Researcher: What chemical problem does this site pose for a binder?

Modeller: The target, a carboxymuconolactone decarboxylase-like domain-containing protein from Actinomycetes, presents helices and loops where greasy side chains lie among charges and exposed backbone. A binder has to cover the nonpolar parts while compensating any polar group that it takes away from water.

Researcher: The target sequence is: MSRLTTPASEDITAEAESALGTVGRQFGFVPNMFAMLASNPAVLDVVMSLQGSLGRVLDAKTRHTIALAVSEANGCDYCLAVHSYVSAELGGMSSDDIDLARSGSSIDPKRAAVARFAQRVVETRGKVGDSDLAAVRGAGYADSQILAIVTVAVQTLLTNYINNVNQTVIDIPAAGTAA

The starting minibinder, 94 residues long, is: GKSLEEIAEELADELSEALDRAEKAEPKSDDDLHLQFFDAFRIAGKVMEVMEKIPDSPAARRIRRRLRKLKRRVRKLLKKYPSMRLKFLYFLDN

Folding the sequences together gives this model.
């Protein structure tokens, strides 16, 4: 049961409604987090702007891997349900790859280094060790890409915290996804 | 394989079946409501995504007429479960 207000459809501003239309086209429906965010159009705008700005800084599977790894490390069950769905349905990730991403790894060695590094960023609150940086550099990430990895990890934390505070109702089944 | 029109017809069949289940649902909580409606709103979104890719034709117009009937079923459900309205926003706005 959620703890923050989700506005009724008729109470949503035209600006927020337009933003939710974009979300609905992207997902096929409006996930509960976005419906709740519509009660504060400025916050909704921040969340959507981050997603838009970060949409091309890394390839899609890498971004999904970070989201899964961080959401697991931060214990956001809602976020895990959504990111697992998106990773499978839109990102083409296998269930094995998703499970590995949640555990801080991947079927791809380069993405495995990113998943581990992203979890280290969360666990240390950014105070990663020299060996953490060496590992992600050794996997072939330039420093500009490491900035992108950190930023995507923190973007994920933003929604992790919002959903954990709200106790957002899970609107995507974790195991019973049809076909 | 299958044409986009064939895929849309299959998704409309699936949506009709999902709506049959949603119409018979007796949800026990808000969590249960989301779970029982998931197939309906997921498939409703998928069929509209496919329809956006289909150029105008007699077949496309027939499919759209079928979808208008399904939209009426959704609107009826939303009178009983207004909290689900945003889940069908994309489907109903097109």
């Amino acid at each position: 049961m959620s703890r923050l207000t989700t506005p009724a459809s008729e109470d949503i501003t035209a600006e927020a409604e337009s933003a939710l239309g974009t979300v609905g086209r992207q997902f096929g429906f409006v996930p509960n987090m976005f419906a709740m965010l519509a009660s504060n159009p400025a916050v909704l705008d921040v969340v959507m702007s981050l997603q838009g700005s970060l949409g091309r800084v890394l390839d899609a599977k890498t971004r999904h891997t970070i989201a899964l790894a961080v959401s697991e490390a931060n214990g956001c069950d809602y976020c895990l349900a959504v990111h697992s769905y998106v990773s499978a349905e839109l990102g083409g990730m296998s269930s094995d790859d998703i499970d590995l991403a949640r555990s801080g790894s991947s079927i791809d060695p380069k993405r495995a280094a990113v998943a581990r590094f992203a979890q280290r960023v969360v666990e240390t609150r950014g105070k990663v060790g020299d060996s953490d940086l060496a590992a992600v550099r050794g996997a072939g990430y330039a420093d500009s890409q490491i900035l992108a990895i950190v930023t995507v990890a923190v973007q994920t934390l933003l929604t992790n915290y919002i959903n954990n505070v709200n106790q957002t109702v899970i609107d995507i089944p974790a195991a019973g996804t049809a076909a | 394989g299958k044409s986009l029109e064939e895929i849309a017809e299959e998704l409309a069949d699936e949506l009709s079946e999902a709506l049959d289940r949603a119409e018979k649902a007796e949800p026990k909580s808000d969590d249960d409501l989301h779970l029982q409606f998931f197939d309906a709103f997921r498939i409703a979104g998928k069929v509209m995504e496919v329809m956006e890719k289909i150029p105008d034709s007699p077949a496309a117009r027939r499919i759209r007429r079928r979808l208008r009937k399904l939209k009426r079923r959704v609107r009826k459900l939303l009178k009983k479960y207004p909290s689900m309205r945003l889940k069908f926003l994309y489907f109903l706005d097109n």

What are the comparisons based on?

Modeller: Every structure and outcome here is a computed prediction about the interface, and none has been confirmed by experiment. The binder meets the target through its second and fourth helices, and all mutations are in the binder.

Researcher: The first round is D30→E. Would one anticipate weaker binding than with the starting design?

Modeller: No, comparable binding is anticipated. On helix 2, the aspartate only grazes target V169, and glutamate does the same. The extra methylene preserves the charge and finds no new partner, so the starting design stays.

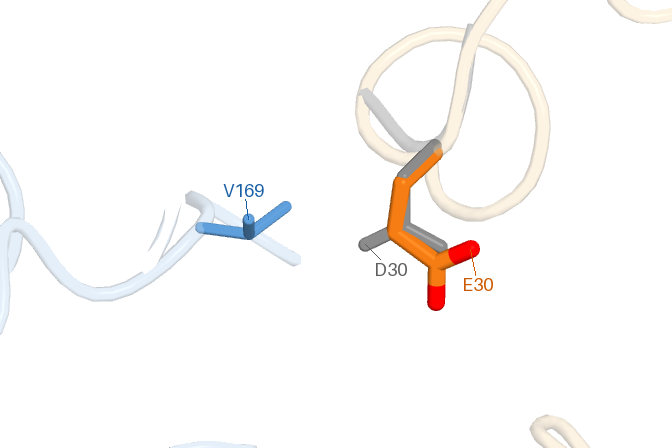
D30→E beside target V169, with the old side chain in gray, the new one in orange and target residues in blue. Throughout, dashed lines are the polar contacts of just the one model drawn; some don't hold up in repeat predictions, and the text doesn't count them.

Researcher: What happens to binding if we go with F41→E?

Modeller: Predicted binding gets far weaker. F41, on helix 2, rests against target F29, whereas the glutamate variant cannot be placed reliably on the target. Trading an aromatic contact for a carboxylate near a nonpolar ring is probably costly. F41 stays.

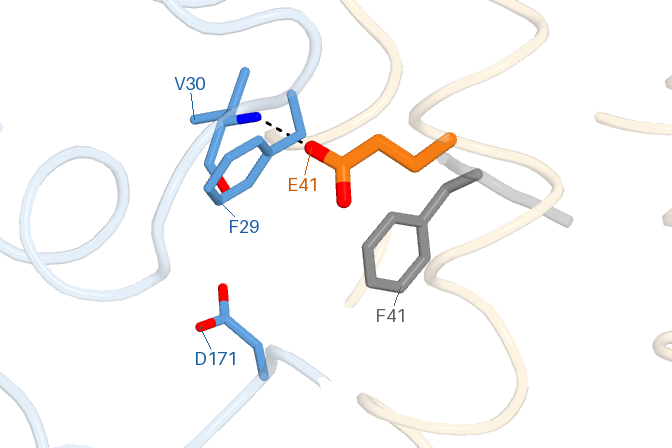
F41→E with target F29, V30 and D171.

Researcher: Would K87→I bind less well than the best design so far?

Modeller: Yes, far less well in the prediction. From helix 4, K87 hydrogen-bonds to the backbone of target V30 and to target N32, and lies against target D171 in a salt bridge. An isoleucine side chain can make none of those polar bonds, which may be why no dependable binding arrangement emerges. The lysine is retained.

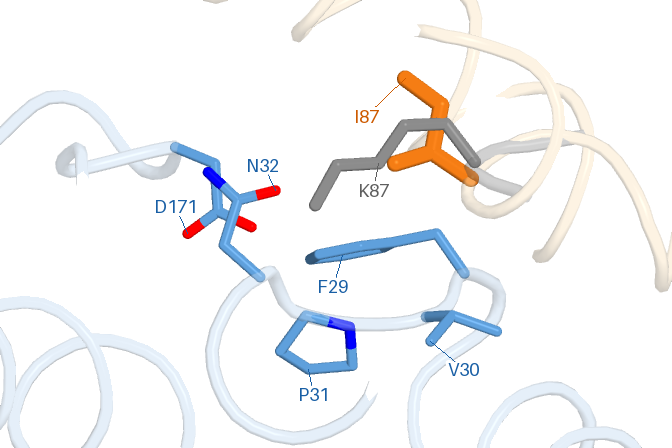
K87→I, laid onto the earlier design's pose, with target V30, N32 and D171.

Researcher: Would you expect D31→F to loosen the binder's hold?

Modeller: No, the predicted hold is about the same. D31, on helix 2, sits against target V169, while phenylalanine only brushes target V169 and I170. The ring apparently buries too little surface to help, and it is not adopted.

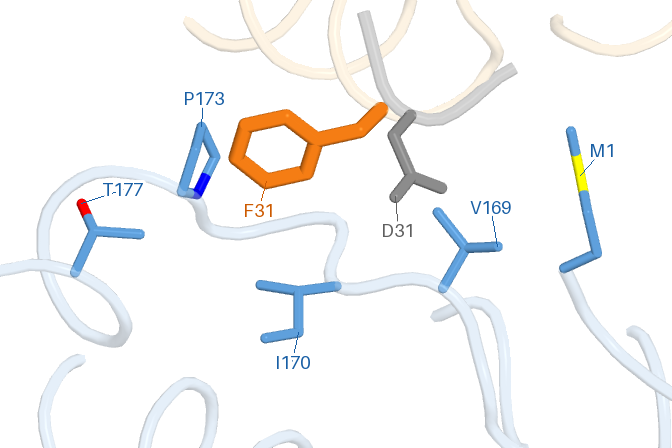
D31→F with target V169, I170 and P173.

Researcher: Rank G45→R against the best design so far: which binds more strongly?

Modeller: The best design so far, by a wide predicted margin, so glycine stays. G45, on helix 2, lightly touches target G28, and the arginine variant has no trustworthy placement. Two glycines let backbones approach closely, so there may be no room for a long, charged side chain.

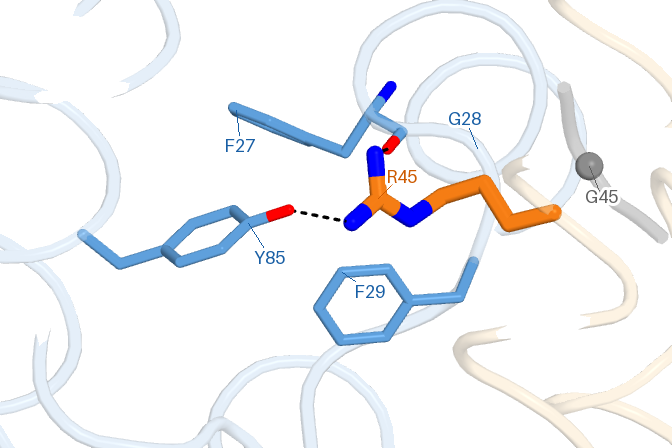
G45→R with target F27, G28, F29 and Y85.

Researcher: Would one anticipate weaker binding from D31→S?

Modeller: No, similar binding is anticipated. Serine skims target V169 and I170 in place of the aspartate's firmer contact with V169, and binder R42 loses its contact with target Y85. Neither those contacts nor the negative charge seems essential here. The starting design remains the reference.

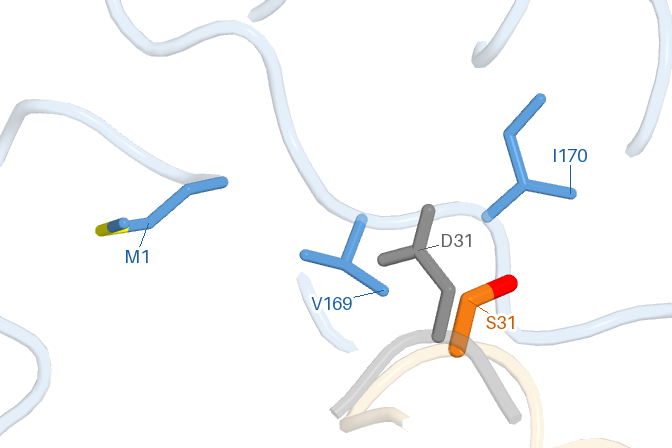
D31→S with target M1, V169 and I170.

Researcher: What does E49→K do to binding?

Modeller: It is predicted to improve it. E49, on helix 2, has no steady partner, but lysine hydrogen-bonds to the backbone of target Q26. Its amine can donate to a carbonyl, as a carboxylate cannot, which plausibly explains the gain.

Helix 4 may contribute too. Binder R85 gains a hydrogen bond to target S9, and binder L86 leaves target I12 while gaining both packing and a backbone-to-backbone hydrogen bond with target V30. K49 is carried forward.

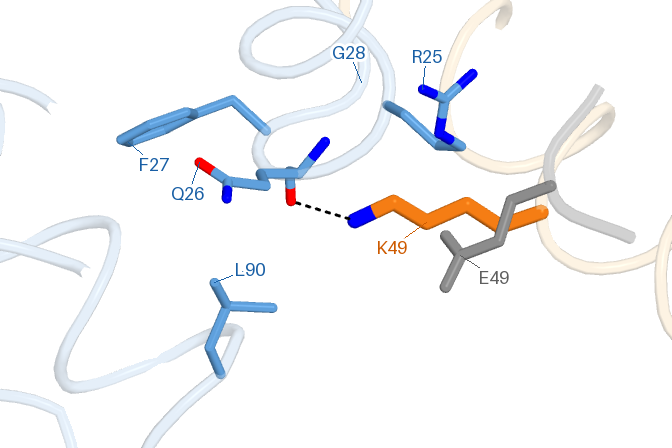
E49→K with target R25, Q26, F27 and G28.

Researcher: Would adding D31→E make that design bind less well?

Modeller: No, it is predicted to bind better. In this background D31 makes only glancing contact with target V169, while glutamate settles against it. The longer, flexible chain may reach the valine and still leave its charge in water. Phenylalanine and serine make no such firm contact, though they are compared without K49. E31 is kept.

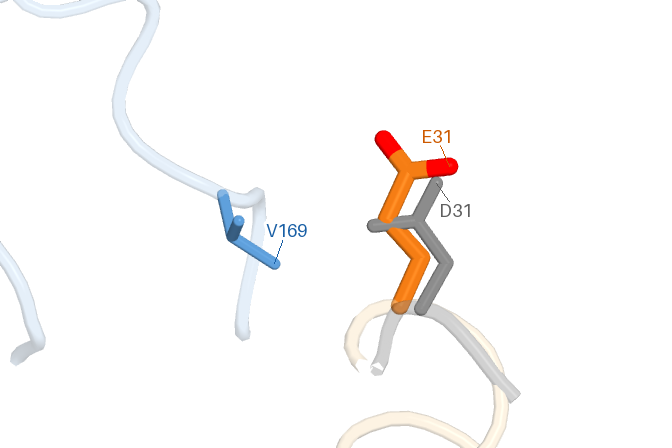
D31→E beside target V169.

Researcher: Would you expect F41→Y to loosen the hold?

Modeller: No, the modelled hold tightens. Tyrosine preserves the ring contact with target F29 and adds a hydrogen bond to the backbone of target D171. The likely benefit is that one side chain now engages two target loops. Y41 joins K49 and E31 in the best design so far.

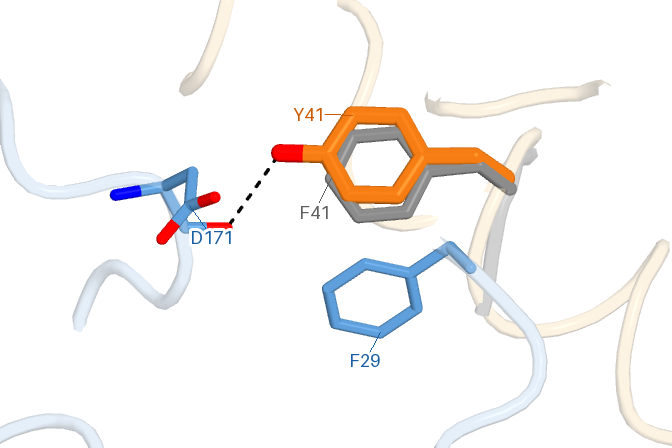
F41→Y with target F29 and D171.

Researcher: Which binds more strongly, H34→Q or the best design so far?

Modeller: The best design so far is predicted to be stronger, and it stands. H34, on helix 2, hydrogen-bonds to target N32 and lies against target V169 and D171. Glutamine keeps only the D171 contact, and binder D30, which by now rests on target V169, loses that contact. Glutamine can form hydrogen bonds, but its geometry seems ill suited to this one.

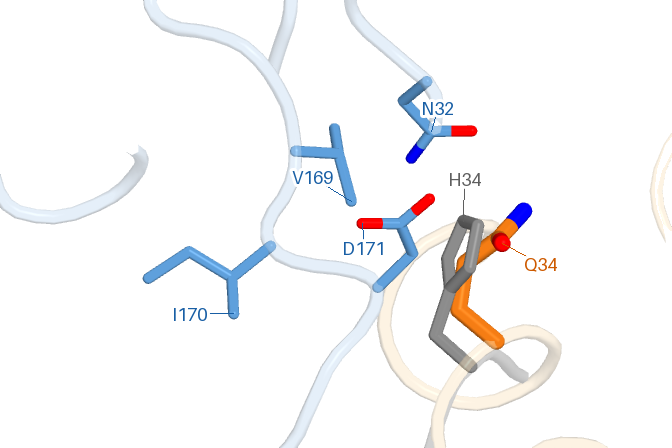
H34→Q with target N32, V169 and D171.

Researcher: Would one anticipate weaker binding from H34→N?

Modeller: No, comparable binding is anticipated. Asparagine keeps the bond to target N32 and the contact with target D171. Both it and binder E31 lose target V169, while binder L35 gains contacts with target I170, D171 and I172. The shorter amide may mimic histidine's polar reach better than glutamine does, suggesting that the N32 bond matters more than the ring. With no clear gain, H34 stays.

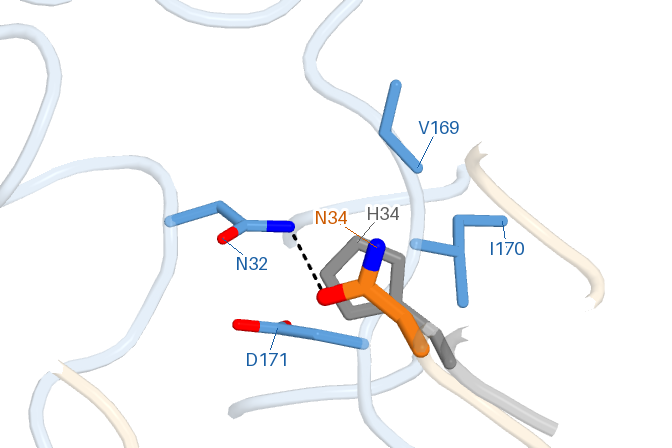
H34→N with target N32, V169, I170 and D171.

Researcher: What happens if we go with Y90→E?

Modeller: Computed binding gets weaker. Y90, on helix 4, lies across target G24, R25 and G28, while glutamate contacts only R25, without a salt bridge. Binder L86 and L89 also lose target L20, and L86 loses its backbone bond to target V30. A broad ring probably covers this glycine-rich surface better and steadies its neighbours, so Y90 remains.

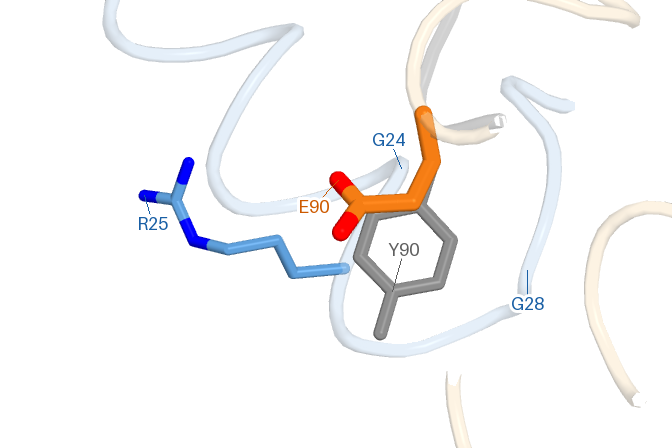
Y90→E with target G24, R25 and G28.

Researcher: Would Y41→R bind less well than the best design so far?

Modeller: Yes, far less well by prediction. Tyrosine engages target F29 and the backbone of target D171, but the arginine variant is too uncertainly placed to assign contacts. Since both charges fare badly here, the position appears to need an aromatic ring. Y41 is retained.

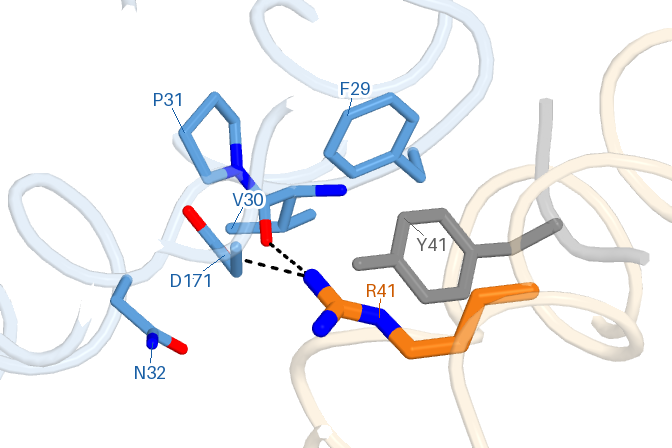
Y41→R with target F29, N32 and D171.

Researcher: Would you expect L89→P to loosen the hold?

Modeller: Yes, the predicted hold loosens greatly. L89, on helix 4, leans on target L20, whereas proline meets target F29 and V30. Binder L35 and F38 gain contacts, but K49 loses its bond to target Q26, and L86 loses its packing and backbone bond with target V30. Proline lacks an amide hydrogen and restricts the backbone, so it may distort the helix and shift the binder. L89 stays.

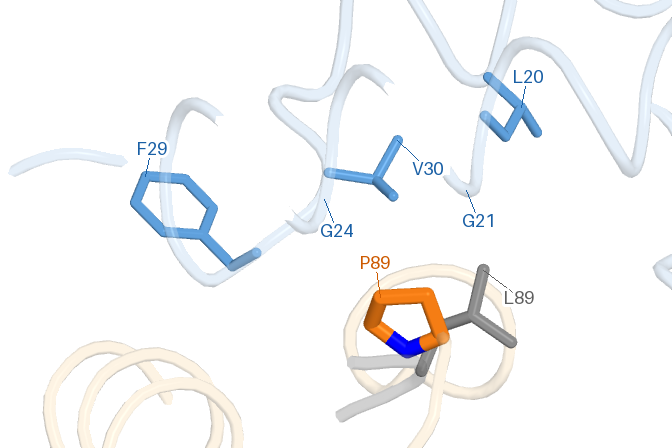
L89→P with target L20, F29 and V30.

Researcher: How does L86→Y rank against the best design so far?

Modeller: They look equivalent in the prediction. At this helix 4 position, tyrosine keeps leucine's contacts with target L20, V30 and A35, including the backbone bond to V30. It adds a hydrogen bond to the backbone of target P7 and touches target A8 and S9. However, binder R85 loses its bond to target S9, and binder L89 loses target L20. Gains and losses may cancel, and leucine stays.

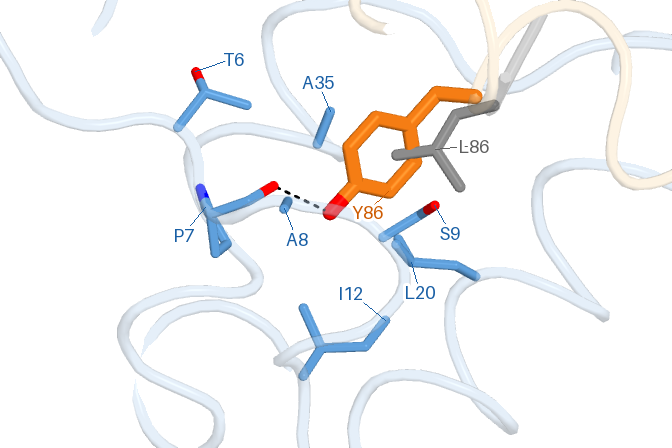
L86→Y with target P7, A8, S9, L20 and A35.

Researcher: Would one anticipate weaker binding from K87→A?

Modeller: Yes, much weaker binding is anticipated. Alanine merely brushes target G28, F29 and V30, giving up lysine's bonds to target V30, N32 and D171. Binder L86 gains target I12 and binder L89 gains target V30, apparently without compensating. Small alanine and bulkier isoleucine both fare poorly, which points to the missing charged amine. K87 is kept.

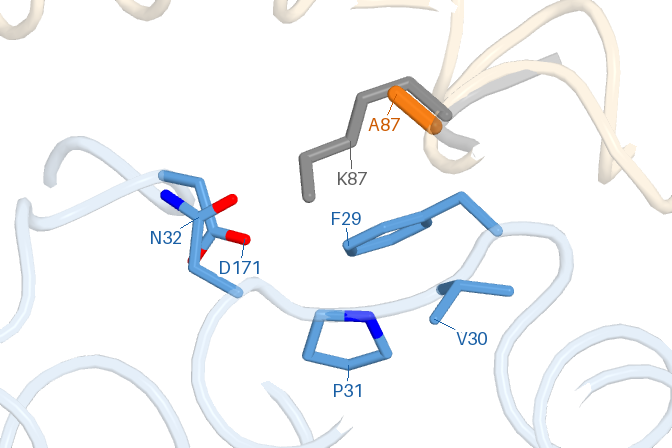
K87→A with target F29, V30, N32 and D171.

Researcher: What happens to binding with L35→V?

Modeller: Very little, according to the prediction. On helix 2, both residues rest against target P173, although binder D30 loses its contact with target V169. The smaller hydrophobic side chain seems sufficient for the proline ring but offers no advantage, so L35 remains.

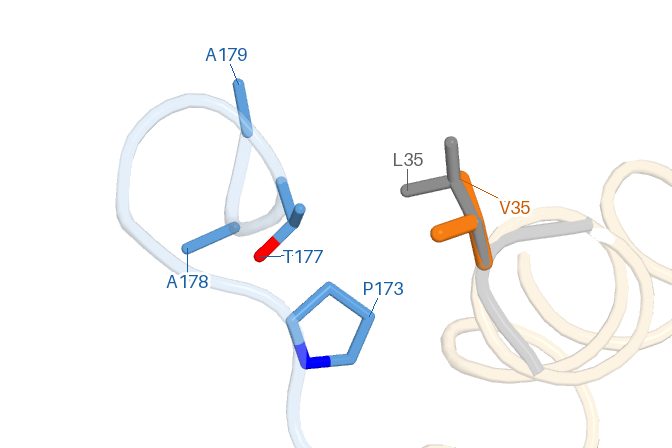
L35→V with target P173 and T177.

Researcher: Would G45→R bind less well in the background that now includes E31, Y41 and K49?

Modeller: Yes, predicted binding is again far weaker, and glycine stays. G45 still just touches target G28, and arginine again leaves the complex without a reliable arrangement. The same result in two backgrounds supports the idea of limited room, though no contacts demonstrate a clash.

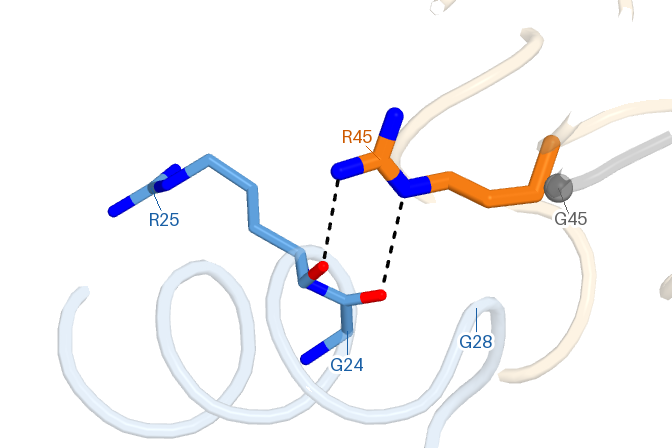
G45→R with target G24, R25 and G28.

Researcher: Which design ranks best overall?

Modeller: The one combining E49→K, D31→E and F41→Y. It is predicted to bind far better than the starting design, and its interface is modelled with confidence. Its sequence is: GKSLEEIAEELADELSEALDRAEKAEPKSDEDLHLQFFDAYRIAGKVMKVMEKIPDSPAARRIRRRLRKLKRRVRKLLKKYPSMRLKFLYFLDN

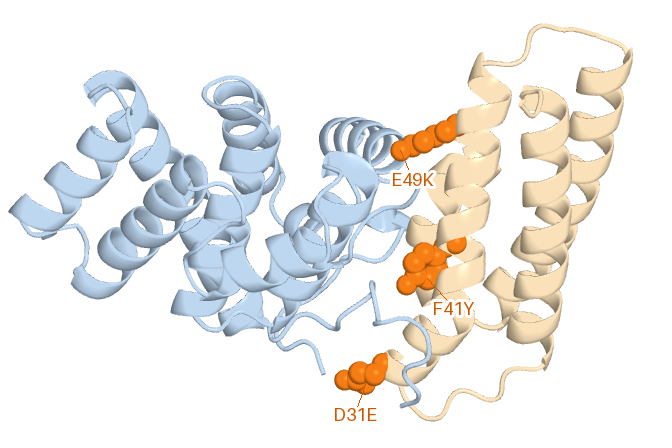
The whole final complex, with the target in pale blue, the binder in pale orange and side chains that differ from the start as orange spheres.

Researcher: What does this target want from a binder?

Modeller: The predictions favor a lysine at binder position 87 to link target V30, N32 and D171, and an aromatic ring at 41 against target F29, preferably tyrosine for its added hydrogen bond. They also favor lysine at 49 to reach the backbone of target Q26, glutamate at 31 against target V169, and histidine or asparagine at 34 to bond with target N32.

On helix 4, they favor tyrosine at 90 across the target's glycines, leucine at 89 against target L20, and leucine or tyrosine at 86. Binder F38, R42, E52 and R85 also make contacts, but no round tests them. Positions 30 and 35 tolerate conservative mutations, and 31 accepts varied side chains.

The predictions argue against a charge at binder position 41, a nonpolar replacement at 87, arginine for the glycine at 45 and proline at 89, and less strongly against glutamine at 34 and glutamate at 90.